# Mutating a minibinder against a nematode glutathione S-transferase

The starting design is a 66-residue, three-helix minibinder set against probable glutathione S-transferase 7 from Caenorhabditis elegans.

Target sequence: MVHYKVSYFPIRGAGEIARQILAYAGQDFEDNRIPKEEWPAVKPSTPFGQLPLLEVDGKVLAQSHAIARYLARQFGINGKCAWEEAQVNSVADQFKDYLNEVRPYFMVKMGFAEGDLDALAKDVFLPGFKKHYGFFANFLKSAGSGYLVGDSLTFVDLLVAQHTADLLAANAALLDEFPQFKAHQEKVHSNANIKKWLETRPVTPF

Starting design: DEFRRYAANFSRQERVNVLEEAASKFARALRAFLEGDEDSEKRLKQASADLMFALRFLLSDKGFNQ

Structure prediction before any mutation:
């Protein structure tokens, strides 16, 4: 029996994709939520001074998207062929670019930085969201399956659906311009194993 | 005060949504516990903690005056 352990802060954030891939696969895992005050003691022992980490029988892997690709390959949601896998990785990389672009807003919202939240929402978050969700909409249209790539669920669907769910929870009107992403989120989160995880995971604001 | 400032970064509706999720989860955990399901006590304890956090999150900011 392989032992999986995910280490992250007690939030969804960059740790959530690993948790959801493992849940999707029906794999038990240790959900290690490291409180902010304990992090300074843990940080020096991490490969890059960052979370999340995945442990597989004690072997440590860092970087959220490397973790996601590793797990997705193990459980068959990384694309059905080489071309689909390349498209999945392309969307994942673009999603990382999107998160980096809007990061100043989320850092203030989550209390990790100081700033003018309303100005950041208007000048940083909203333009970045509209731009990148426009790119992702083209992928949904091109696939024509209700998924971002090919005709079945891949880990980028989990990435985008969770973020969409977070946005809907914050302001449902944000998705009025992108109703296909409301439908996408509902489709992805209707998966039985994902739904069970969503209903049993700790409740956090983000 | 630090927590209050943090909670104020979220709209009233956002904080209500967290409470509704926590309450729904608590109700399911309580039902499982009353039926004697395995591991239900652990789940109820976690759901109770989530509910207490959600109440504090909703009630700690200056935006909830109704």
């Amino acid at each position: 029996m392989v032992h999986y352990k995910v280490s992250y802060f007690p939030i969804r954030g960059a740790g959530e994709i690993a948790r959801q891939i493992l849940a999707y696969a029906g794999q038990d895992f240790e959900d290690n939520r490291i409180p902010k005050e304990e992090w300074p003691a843990v940080k020096p022992s991490t490969p890059f001074g960052q979370l999340p980490l995945l442990e597989v029988d004690g072997k440590v892997l860092a970087q959220s998207h490397a973790i996601a690709r590793y797990l997705a390959r193990q459980f068959g949601i990384n694309g059905k062929c080489a071309w689909e896998e390349a498209q999945v990785n392309s969307v994942a990389d673009q999603f990382k670019d999107y998160l980096n672009e809007v990061r100043p807003y989320f850092m203030v919202k989550m209390g990790f930085a100081e700033g003018d939240l309303d100005a950041l929402a208007k000048d940083v978050f909203l333009p970045g969201f509209k731009k990148h969700y426009g790119f992702f909409a083209n992928f949904l249209k091109s696939a024509g399956s209700g998924y971002l790539v090919g005709d079945s669920l891949t880990f980028v669907d989990l990435l985008v659906a969770q973020h969409t769910a977070d946005l809907l929870a914050a302001n449902a009107a944000l998705l009025d311009e992108f109703p296909q992403f409301k439908a996408h989120q509902e489709k992805v989160h209707s998966n039985a194993n994902i739904k069970k995880w969503l209903e049993t995971r700790p409740v956090t604001p983000f | 005060d630090e927590f209050r400032r943090y909670a104020a970064n979220f709209s009233r509706q956002e904080r209500v949504n967290v409470l509704e999720e926590a309450a729904s989860k608590f109700a399911r955990a309580l039902r499982a516990f009353l039926e004697g399901d395995e591991d239900s006590e652990k789940r109820l304890k976690q759901a109770s903690a989530d509910l207490m956090f959600a109440l504090r999150f909703l009630l700690s900011d200056k935006g909830f005056n109704q």

All structures and binding outcomes here are computed, so they are plausible estimates rather than measurements.

On the binder's first helix, Y6 rests against target M110 and F206, while N9 hydrogen bonds to the backbone of target V108 and K109. Binder F10, in the following loop, lies against target K109, P205 and F206. The second helix runs from E14, which forms a salt bridge with target K109, to K25 and R28, which reach the target backbone between E199 and R201. The third helix sets D50 against target P202 and V203, and F53 and F57 against target P205.

Each round is compared with the reference, the best design so far.

## Round 1: R to K at position 31

Changing R to K at position 31 gives a better predicted binder. This second-helix residue keeps its positive charge and has no lasting contact with the target in either form, so the contacts do not explain the gain. K31 enters the reference.

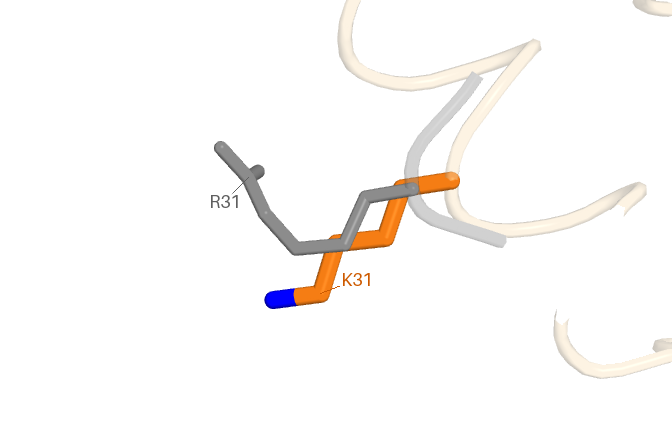
R to K at position 31, with the old side chain gray and the new one orange; target residues are blue in close-ups, but none is near enough to appear here. In every panel, a dashed line is a polar contact in that particular model; only those that persist from model to model count as bonds in the text.

## Round 2: N to Q at position 65

The mutation of N to Q at position 65 is disfavored by the calculation. Neither amide engages the target from this loop. Elsewhere, among other shifts, binder K25 moves a hydrogen bond from the backbone of target L198 to that of T200, but nothing clearly accounts for the loss. N65 stays.

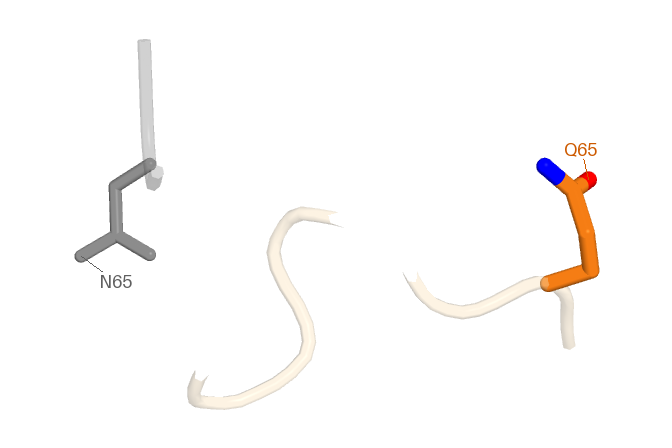
N to Q at position 65, with the old binder overlaid on the new pose and no target residue nearby.

## Round 3: E to A at position 14

Mutating E to A at position 14 makes a poorer predicted binder. Alanine still touches target A170 but cannot form the salt bridge with target K109, and binder V18 loses contact with target P205. New backbone hydrogen bonds involving binder N9 and S11 apparently do not compensate, which suggests that the charge pair is useful. The reference keeps E14.

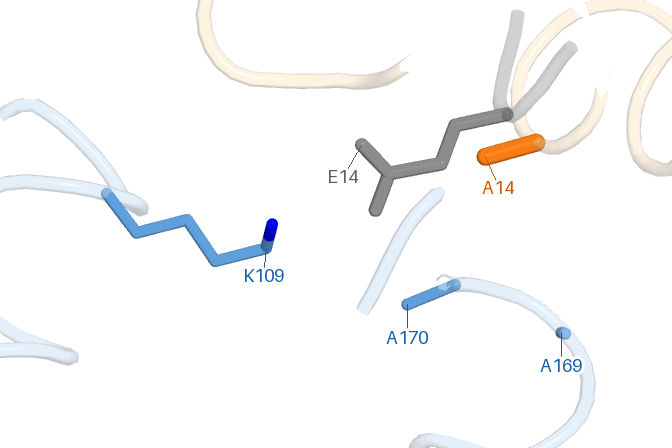
E to A at position 14, beside target K109, A169 and A170.

## Round 4: N to S at position 9, E to I at position 21

Together, N to S at position 9 and E to I at position 21 are strongly disfavored by the calculation. The shorter serine keeps the hydrogen bond to the backbone of target K109, but loses the one to V108 and the packing against K109 and L117. Isoleucine, on the second helix, touches target V203 as glutamate did. Binder Y6 also parts from target M110, and binder N17 loses its hydrogen bond to target A169.

The lost reach at position 9 is a plausible cause, although the pair cannot be separated here. Neither mutation is kept.

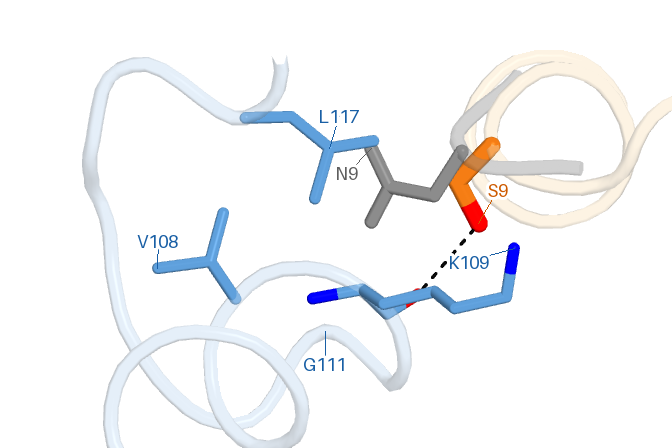
N to S at position 9, among target V108, K109, G111 and L117.

## Round 5: K to V at position 25

The calculation is about indifferent to K to V at position 25. In the reference, lysine hydrogen bonds to the backbone of target L198 and R201 and lies against E199 and V203, but its charge sits close to the positive R201. Valine retains only the V203 contact, while binder R28 trades its backbone hydrogen bond with target E199 for a salt bridge and packing. More suitable electrostatics may offset the lost hydrogen bonds. The reference is unchanged.

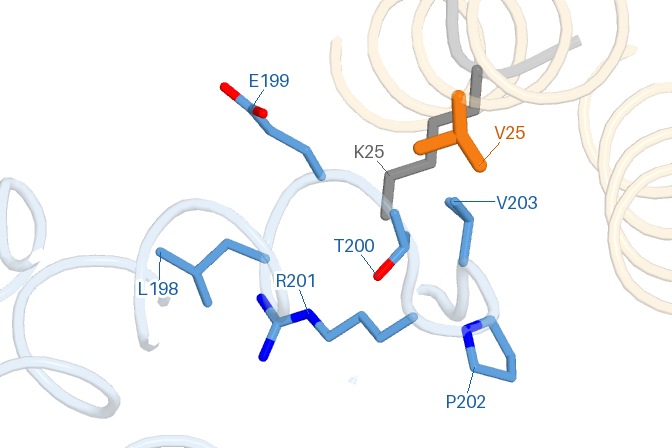
K to V at position 25, along target L198 to V203.

## Round 6: Y to L at position 6

Changing Y to L at position 6 yields an about equally good predicted binder. Leucine meets target M110 and F206 just as tyrosine does, suggesting that this nonpolar patch needs neither a ring nor a hydroxyl from the binder. The reference stays as it is.

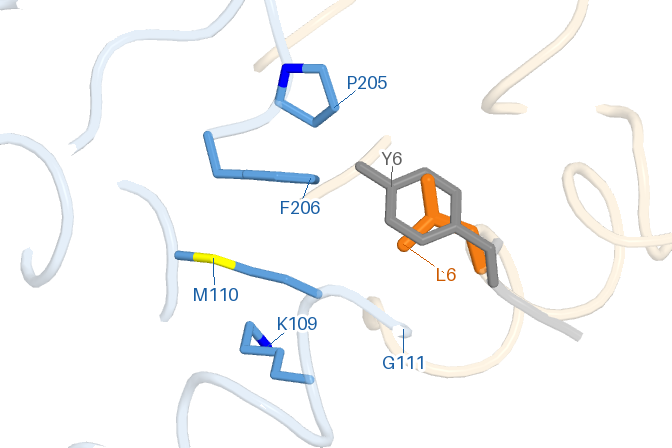
Y to L at position 6, near target M110 and F206.

## Round 7: K to H at position 25

The mutation of K to H at position 25 is favored by the calculation. Histidine preserves the hydrogen bonds to the backbone of target L198 and R201, adds one to E199, and extends the packing to T200 and R201. Binder R28 again forms a salt bridge with target E199.

The comparison with valine is instructive. Both mutations remove the like charge near target R201 and come with the R28 salt bridge, so those changes alone seem insufficient. Histidine's largely neutral ring probably gains by also hydrogen bonding and packing along the backbone. H25 joins the reference.

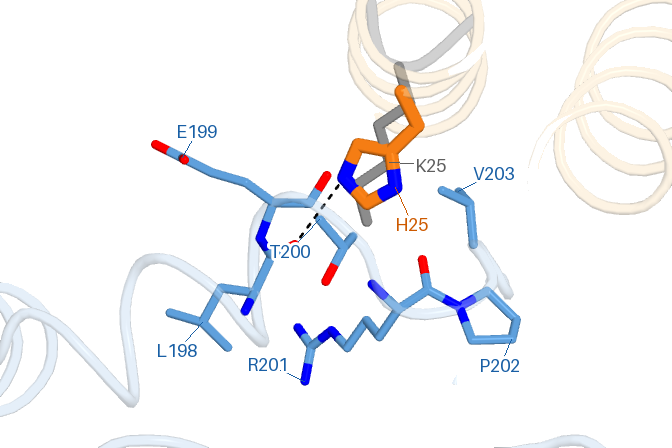
K to H at position 25, along target L198 to V203.

## Round 8: N to S at position 9, D to I at position 50

Combining N to S at position 9 with D to I at position 50 gives a far poorer predicted binder. The design can no longer be placed reliably on the target, so its new contacts are unknown. In the reference, N9 hydrogen bonds to the backbone of target V108 and K109, and D50 to that of V203. Serine is shorter and isoleucine's side chain cannot hydrogen bond, so both attachments may weaken at once. Both mutations are dropped.

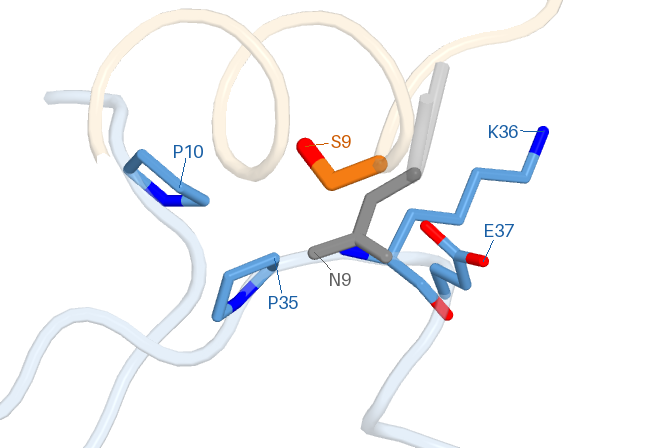
N to S at position 9, with the old binder overlaid on the new pose and target P10, P35, K36 and E37 drawn.

## Round 9: F to L at position 10, E to M at position 14

F to L at position 10, made with E to M at position 14, is heavily disfavored by the calculation. Again no trustworthy placement emerges. The pair removes the aromatic ring that lies against target K109, P205 and F206, along with the charge that pairs with K109. Round 3 suggests that the lost charge contributes, but the cost of leucine alone is unknown. F10 and E14 remain.

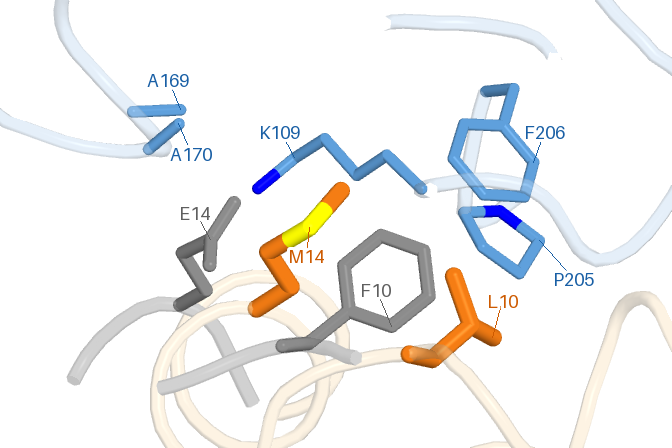
F to L at position 10 and E to M at position 14, with target K109, A169, A170, P205 and F206.

## Round 10: N to Q at position 65

On the present reference, N to Q at position 65 is neither favored nor disfavored by the calculation. As before, neither residue holds a contact with the target. The penalty of round 2 may therefore depend on the surrounding sequence or reflect variation in the prediction. The mutation is not adopted.

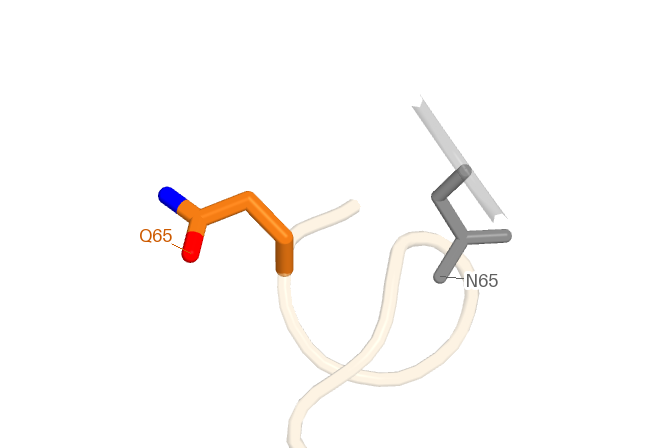
N to Q at position 65, with the old binder superposed on the new pose and no target residue in range.

## Round 11: Y to L at position 6, E to R at position 41

Pairing Y to L at position 6 with E to R at position 41 produces a slightly better predicted binder. In this reference, tyrosine touches only target M110, whereas leucine also reaches F206. Position 41, on the third helix, reverses its charge without engaging the target. The added packing may help, but leucine alone was neutral in round 6, so neither mutation can take the credit. Both pass into the reference.

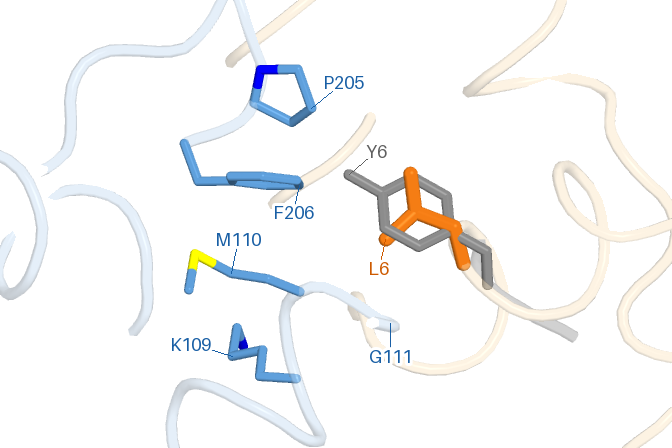
Y to L at position 6, beside target M110, F206 and their neighbors.

## Round 12: N to E at position 9

Mutating N to E at position 9 makes a much poorer predicted binder. Glutamate still lies against target K109 and L117, but the hydrogen bonds to the backbone of V108 and K109 disappear. An amide can donate hydrogen bonds to backbone carbonyls and a carboxylate cannot, which probably explains the loss. Binder R5 gains a hydrogen bond to target G111 and a salt bridge with E114 without rescuing the design. N9 is retained.

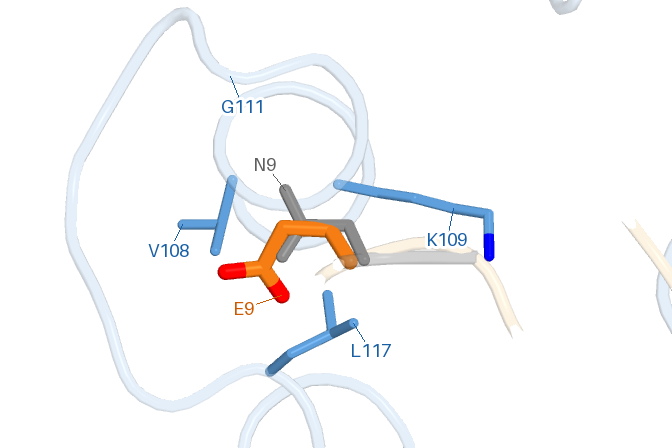
N to E at position 9, among target V108, K109, G111 and L117.

## Round 13: R to E at position 4, S to A at position 60

With R to E at position 4 and S to A at position 60, predicted binding is about the same. Neither the first-helix position 4 nor the loop position 60 has a persistent target contact before or after, which fits the result. Neither mutation is carried forward.

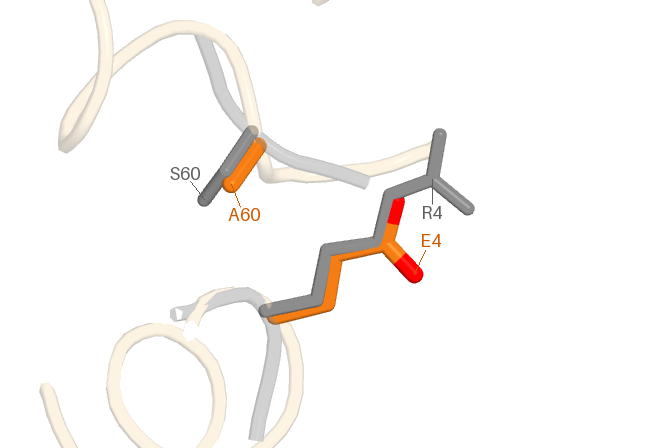
R to E at position 4 and S to A at position 60, with no target residue close enough to show.

## Round 14: R to K at position 5, A to K at position 49

R to K at position 5 and A to K at position 49 together give a comparable predicted binder. These positions, on the first and third helices, form no stable contact with the target in either version. The reference stands.

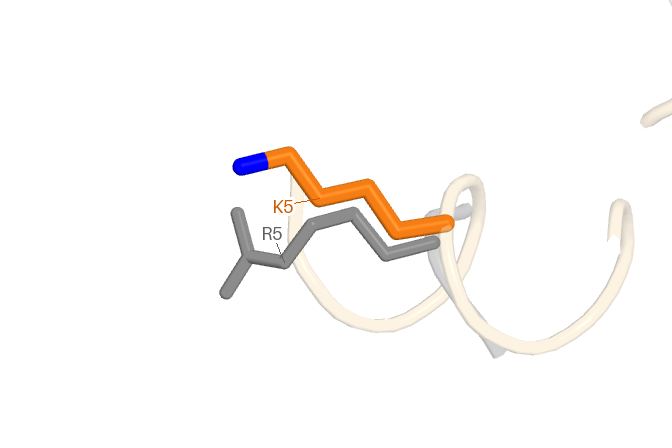
R to K at position 5, with no target residue nearby.

## The resulting design and what the target wants

The best design is the reference from round 11, a far better predicted binder than the start, with a confidently modelled interface. It carries Y to L at position 6, K to H at position 25, R to K at position 31 and E to R at position 41.

Final design: DEFRRLAANFSRQERVNVLEEAASHFARALKAFLEGDEDSRKRLKQASADLMFALRFLLSDKGFNQ

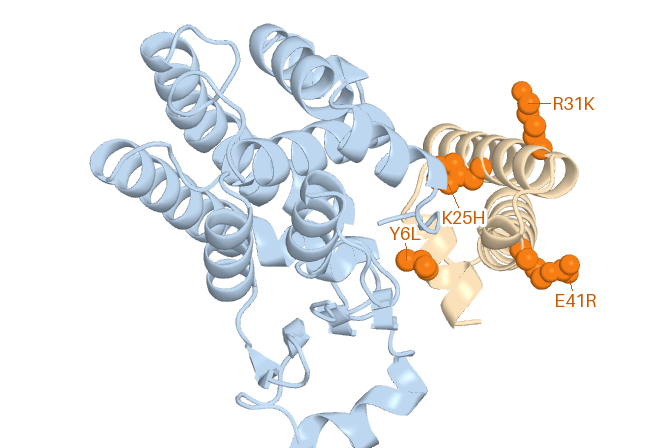
The final complex, with the target pale blue, the binder pale orange and the side chains that differ from the start as orange spheres.

The predictions favor side chains that hydrogen bond to this target's exposed backbone. At binder position 9, that means asparagine, a donor long enough to reach target V108 and K109. At position 25, histidine does better than lysine or valine along target L198 to V203. An acid is preferred at position 14, opposite target K109, while position 6 accepts either leucine or tyrosine against target M110 and F206.

The modelled interface also rests on binder F10, V18, F53 and F57 around target P205, on hydrogen bonds from binder N17 and D50 to target A169 and V203, and on binder R28 paired with target E199. None of these is tested alone.

The predictions argue against glutamate at position 9 and against removing the charge at position 14. They also strongly disfavor the paired mutations that alter two interface positions at once, including both with serine at position 9. Mutations away from the interface sometimes shift the outcome, but the contacts offer no rule for choosing them.